Client: A tyrosine stands out at this site, on a strand beside a helix. The target is a host attachment protein from Ferrimonas, possibly just one domain: MPDTWVLVADSCHARFFTNEQASGPIVEQYALTNPSGRLHRGDIVSDRQGHNRKGDMGHEAKAQQEGISRFASSVCETLEQARNEGELGKLYVVAPPQFLGELRKHQSTPLQKHVAQELGKNLATSDVDTIRDALPNRL

The starting binder is a nanobody, numbered sequentially: EVQLVESGGGQVETGGSLRLSCQASGSTSSLTQQAWFRQRPGKEREFVATIVIRYGPPTYGSSVKGRFTISRDNAKSTVYLQMNSLKPEDTAVYYCYASDRLTDSWGQGTQVTVSS

Backbone model:
């Protein structure tokens, strides 16, 4: 019987946990970082004095959104591969509401059927005990 | 800690091909992801391609999709970037990137120059 998975993510980080026993612990097995997030630190971008130059605001926002969309796609492809290999049982998704929306855009119908519950919280940097406490007692 | 060394850069004509390598050493068993970035003259560093170790297909920046292929040799802890149908706008310093749960690392970069 394939394990239950827990995805805990935001637009910059995705952490993948498994749970073998329904009331037992979760164990972090894998993690991804949005590579585009490493390019867009505020103090580096702000070298241009103040905010964006006039006319560039839409271009930079679009580039950032494309990076977030690409990251959500990569996260969903990771889950899809696990599903195709028979490793994915039930799936719990913990992410901020905006990123949950991005993830749904990239989930196939078969992958969506694995989703047992979504939690609209940003726990991507939380310790494992905090994450486990936010989940149902039995997974 | 992981150290990254790029190789395979050089000069090539438009339409040509080049293969970059990035060998990782040190604590490589904890890596989950490797990637390529590039910095074109006068531009900020930009995403080129990433590969997720163990799961998922690679992903690519829109300007290189269909022309570049990232792959990994797990036994050698080496990631490759096969660059086909090269254009002058692909001229850049290419950087290898790797990450795990705790840290990320960057290579020193390798120059690729595409002549018309």

Consultant: That tyrosine is the target's Y30. Every structure and outcome here is computed, not measured. Substituted residues are the binder's, and the residues they touch are the target's.

Client: The first round is R101→G in CDR3. The starting design has no reliable pose, so the arginine's contacts are unknown. Is this a predicted improvement?

Consultant: Yes, and it is carried forward. G101 grazes H13, A31, L32 and T33. Such faint contacts don't explain the gain, though added flexibility may help this loop settle.

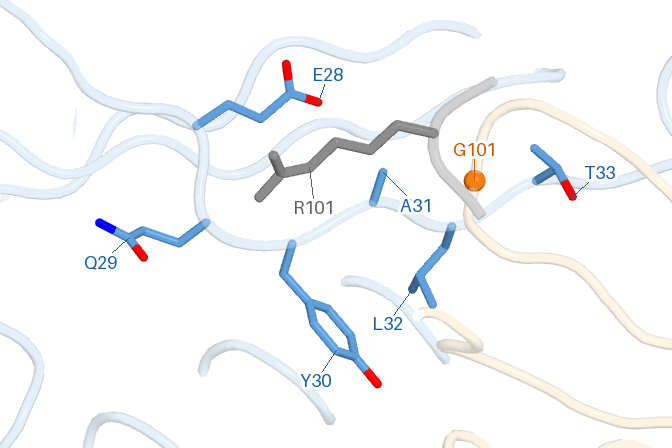
R101→G near target Y30, A31 and T33, with the old side chain gray, the new orange and target residues blue. The close-ups each come from a single predicted structure, whose polar contacts are dashed; the text follows the consensus of the predictions, so the two can differ.

Client: G56 in CDR2 brushes E77 and Q81 on the helix. Would G56→L change binding?

Consultant: Yes, predicted binding is far weaker, and no dependable pose remains. There may be too little room for leucine.

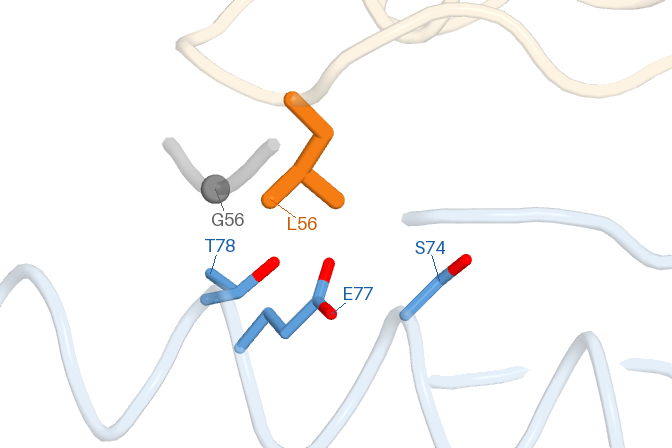
G56→L near target S74, E77 and T78.

Client: R54 in CDR2 rests against Y30 and hydrogen-bonds to it through the backbone. Does R54→L tighten or loosen binding?

Consultant: It loosens it in the prediction, and the pose becomes uncertain. A branched hydrocarbon probably cannot replace a long, positively charged side chain here.

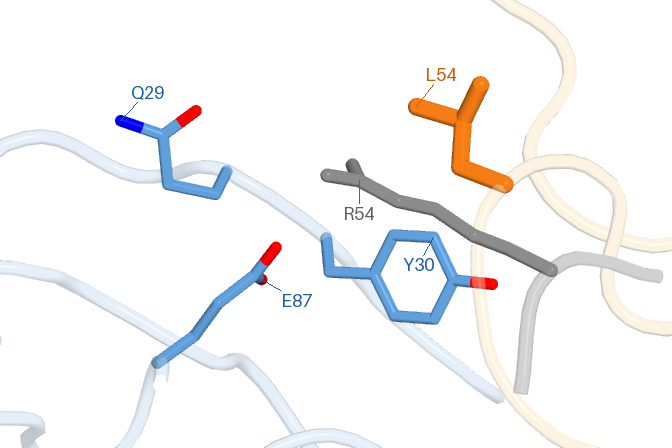
R54→L near target Y30 and E87.

Client: P57 in CDR2 packs against E77, and D104 in CDR3 hydrogen-bonds to T33. Do P57→V and D104→E undermine the best design so far?

Consultant: No, they bring a large predicted gain, and both stay. V57 still meets E77, while E104 only skims T33 and P35. The binder's Y55 leaves Y30 and gains E85, and its T59 reaches R70. CDR2 may sit better on the helix, but neither substitution can be credited alone.

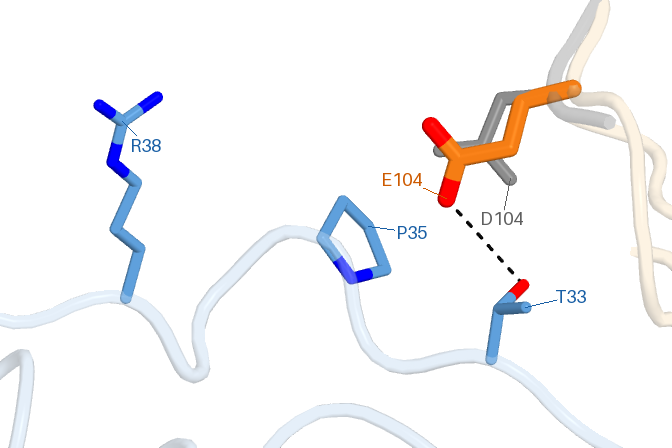
D104→E near target T33, P35 and R38.

Client: In CDR3, Y97 hydrogen-bonds to T33 and lies against P35, while G101 grazes A31 through T33. Do Y97→L and G101→I weaken or strengthen the association?

Consultant: They are predicted to weaken it. I101 packs against A31, but L97 loses the hydrogen bond and scarcely reaches P35. Losing an aromatic ring against proline is one plausible cost.

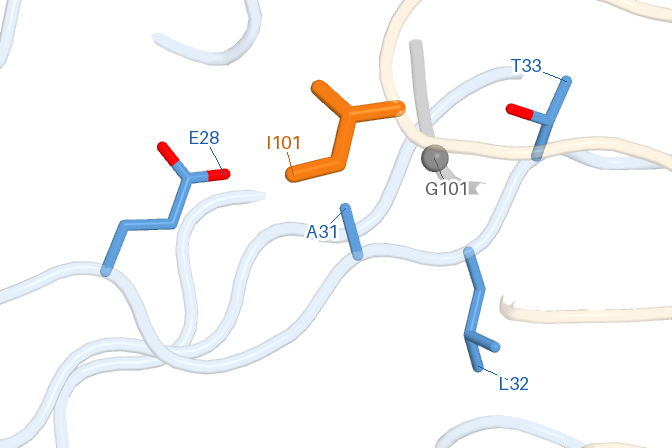
G101→I near target A31, L32 and T33.

Client: V52 in CDR2 sits against Y30 and L32. Is the binder improved by V52→M?

Consultant: Apparently not; modelled binding worsens. Methionine keeps L32 and reaches S74 and E77 but gives up Y30, and the binder's T59 loses R70. Compact valine seems to fit this hydrophobic patch better.

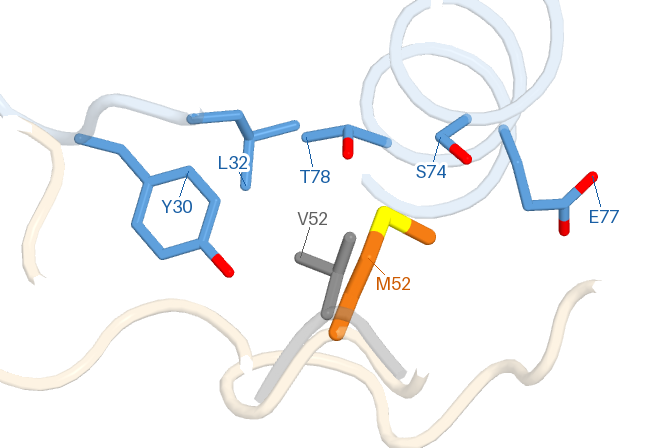
V52→M near target Y30, L32, S74 and E77.

Client: Q33 in CDR1 packs against L32 and hydrogen-bonds to the T33 backbone, and T59 in CDR2 contacts R70. Are Q33→Y and T59→Y an improvement?

Consultant: No, they are a big predicted step backward, leaving no trustworthy pose. Either ring could crowd a space suited to a slimmer polar residue.

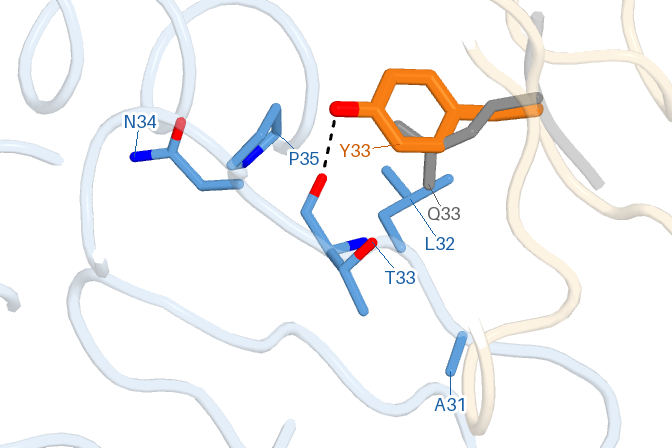
Q33→Y near target L32, T33 and P35.

Client: P58 in CDR2 has no lasting target contact. Would P58→K make any difference?

Consultant: Yes, binding is expected to be stronger, so it stays. Lysine makes no lasting contact either, though the binder's E104 now packs against T33. The effect is presumably indirect, perhaps through freeing the backbone from proline's constraint.

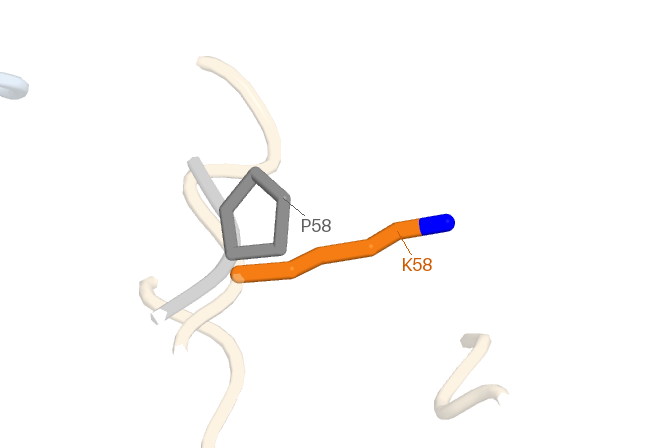
P58→K, with no target residue close enough to draw.

Client: I53 in CDR2 makes a backbone hydrogen bond to Y30. Is binding tighter or looser with I53→L?

Consultant: Seemingly neither, by the prediction, so isoleucine remains. Leucine makes the same bond, as expected for a contact that uses no side-chain atoms of its own.

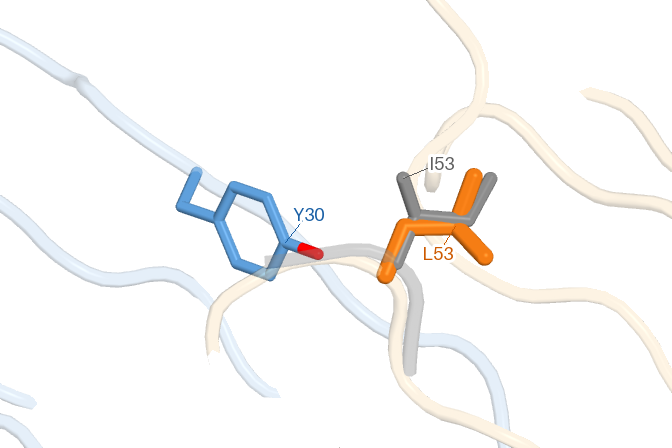
I53→L near target Y30.

Client: R54 now has a salt bridge to E87 alongside its Y30 contacts. Does R54→S undermine the design?

Consultant: Yes, predicted binding falls. Serine still touches Y30 but loses the backbone bond and the salt bridge. The binder's T32 also loses Y30, and small gains around T33 and P35 don't compensate. The long side chain probably helps seat neighboring loops.

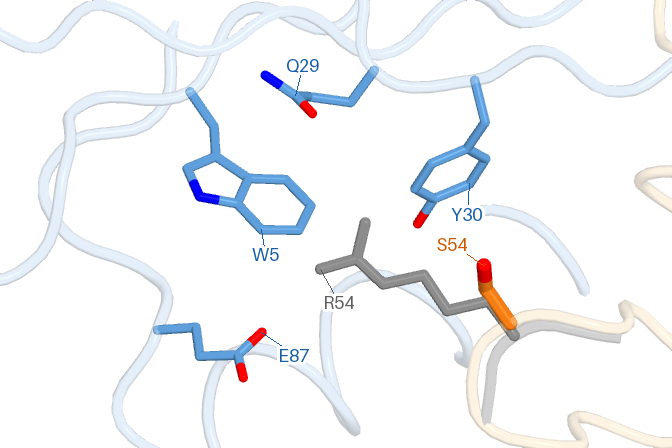
R54→S near target W5, Y30 and E87.

Client: In CDR3, Y97 lies against P35 and S99 hydrogen-bonds to T33. Do Y97→L and S99→H weaken or strengthen the association?

Consultant: They weaken it in the model. H99 keeps the bond and adds packing, but L97 hardly touches P35, and the binder's G101 and E104 lose their hold on T33. Both pairs containing Y97→L fare worse, which casts suspicion on it without isolating it.

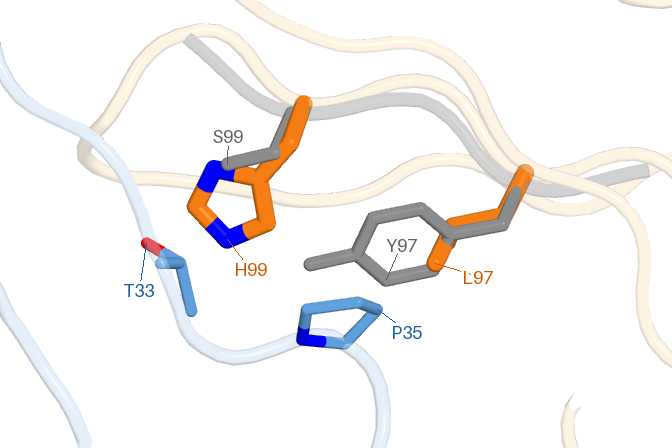
Y97→L and S99→H near target T33 and P35.

Client: Y55 in CDR2 covers T78, Q81, A82 and E85 and hydrogen-bonds to E87, while L102 in CDR3 brushes T33. Do Y55→H and L102→W improve the binder?

Consultant: It appears not; computed binding worsens. H55 retains only Q81, W102 lies against R15, and the binder's F37 and W106 lose L39. The smaller, more polar ring may cover the helix poorly, though tryptophan could share the blame.

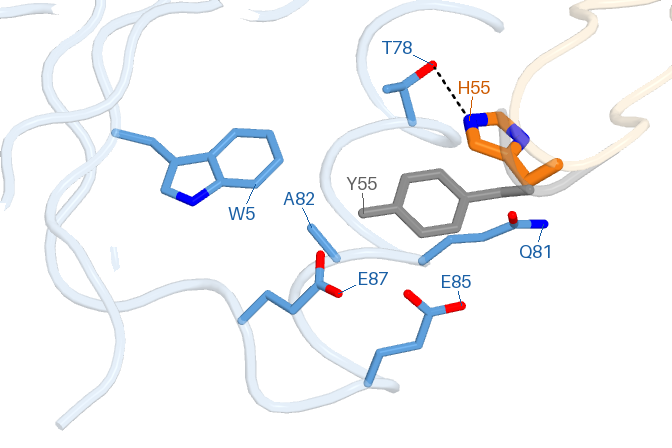
Y55→H near target T78, Q81, A82, E85 and E87.

Client: T32 in CDR1 packs against and hydrogen-bonds with Y30 and A31, and G101 bonds to T33 through its backbone. Are T32→L and G101→S a step forward?

Consultant: No, the predicted setback is large. Leucine keeps the packing but neither hydrogen bond, and S101 has no stable contact. The strand likely needs polar partners as well as surface coverage.

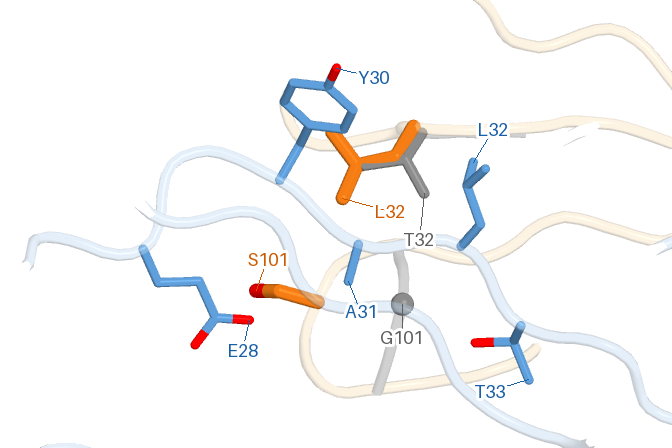
T32→L and G101→S near target Y30, A31 and T33.

Client: Would G101→W alone, replacing the glycine bonded to T33, alter binding?

Consultant: Yes, predicted binding is weaker. Tryptophan packs against E28 and A31, but the backbone bond disappears. That packing apparently doesn't repay the loss.

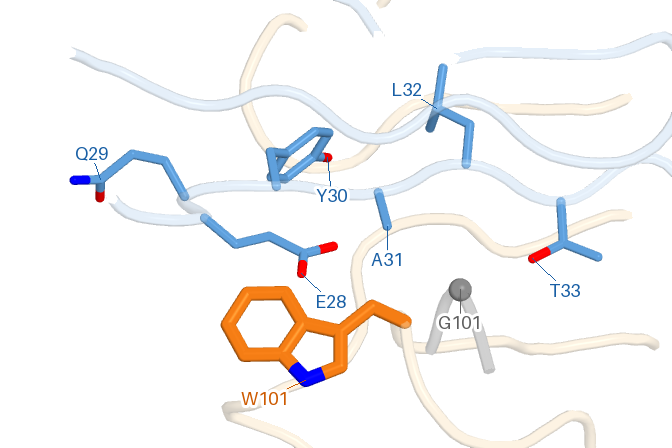
G101→W near target E28, A31 and T33.

Client: In CDR2, I53 has its backbone bond to Y30, and G56 now has no persistent contact. Do I53→F and G56→S tighten or loosen binding?

Consultant: They tighten it, going by the prediction, and both are kept. F53 retains the bond and S56 still lacks a stable contact. The binder's T59 gains a hydrogen bond to S74, while its F37 and W106 lose L39. A subtle loop adjustment may be responsible, from either substitution.

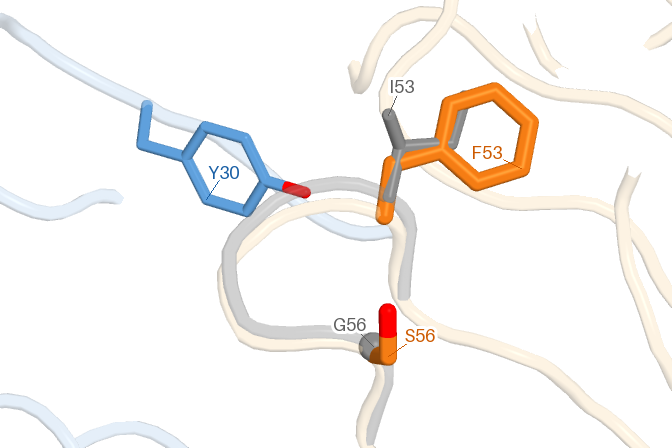
I53→F and G56→S near target Y30.

Client: V57 rests against E77. Does V57→Y undermine the best design so far?

Consultant: Yes, in the model. Tyrosine keeps E77, adds S74 and hydrogen-bonds to S73, but the binder's Y55 loses A82 and its T59 loses the S74 bond. The ring probably displaces its neighbors.

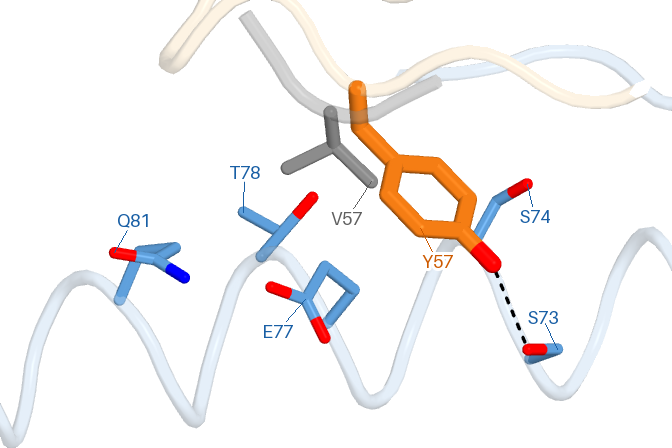
V57→Y near target S73, S74 and E77.

Client: Y55 packs against T78, Q81, A82, E85 and E87, also hydrogen-bonding to the last. Does Y55→F weaken or strengthen the association?

Consultant: It is predicted to do neither, so tyrosine stays. Phenylalanine keeps all that packing without the hydrogen bond, and the binder's A35 gains P35. The ring seems to matter more than the hydroxyl.

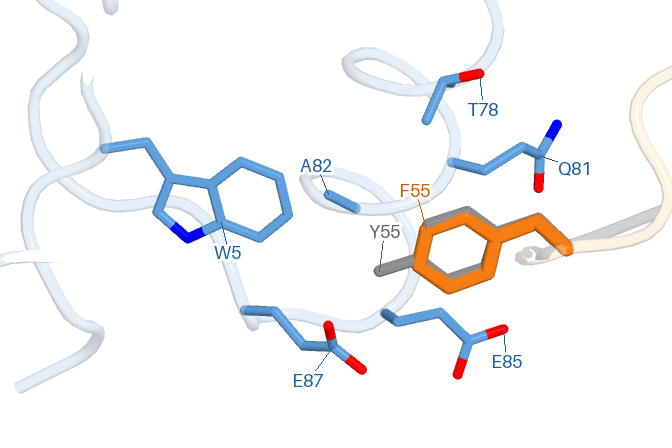
Y55→F near target T78, Q81, A82, E85 and E87.

Client: R54 holds Y30 and E87, and G101 now only grazes A31 through T33. Is the binder improved by R54→K with G101→R?

Consultant: Apparently not; predicted binding is about level, and neither is adopted. K54 keeps Y30 but loses the salt bridge. R101 packs against A31 and pairs with E28, though close to the like-charged R15. The binder's D100 gains a T33 bond, while its Q33, T59 and S99 each lose a contact. Gains and losses may cancel, so arginine at 101 isn't necessarily harmful in this setting.

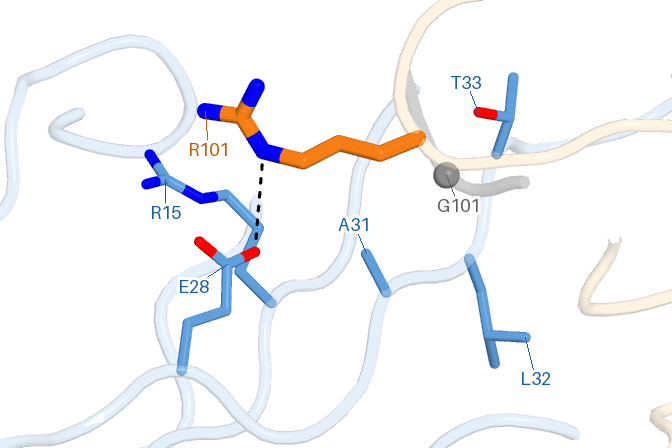
G101→R near target R15, E28 and A31.

Client: Which design is best overall?

Consultant: The one carrying I53→F, G56→S, P57→V, P58→K, R101→G and D104→E. Its modelled interface is confident, and its predicted binding is far better than the start's: EVQLVESGGGQVETGGSLRLSCQASGSTSSLTQQAWFRQRPGKEREFVATIVFRYSVKTYGSSVKGRFTISRDNAKSTVYLQMNSLKPEDTAVYYCYASDGLTESWGQGTQVTVSS

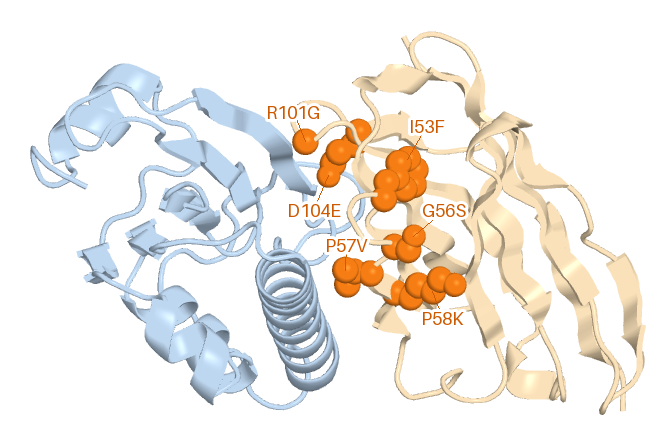
The final complex, with the target pale blue, the binder pale orange and changed side chains as orange spheres.

Client: So what does this target want?

Consultant: The predictions favor hydrogen bonds along the target's Y30 to T33 stretch, supplied by the binder's T32, Q33 and S99 and its backbone at 53 and 54. On the binder, they favor compact valine at 52 against Y30 and L32, and a long positive side chain at 54, near E87. Against the helix, they prefer tyrosine or phenylalanine at 55, valine at 57 and threonine at 59. Binder Y97 against P35 looks worth keeping, and glycine is the best-supported choice at 101.

They disfavor leucine or serine at 54 and extra bulk at 52, 56 or 57. Leucine at 32 or 97 and tyrosine at 33 or 59 are also suspect, though seen only in pairs. Above all, they discourage buying new packing at the cost of existing contacts with the strand and helix.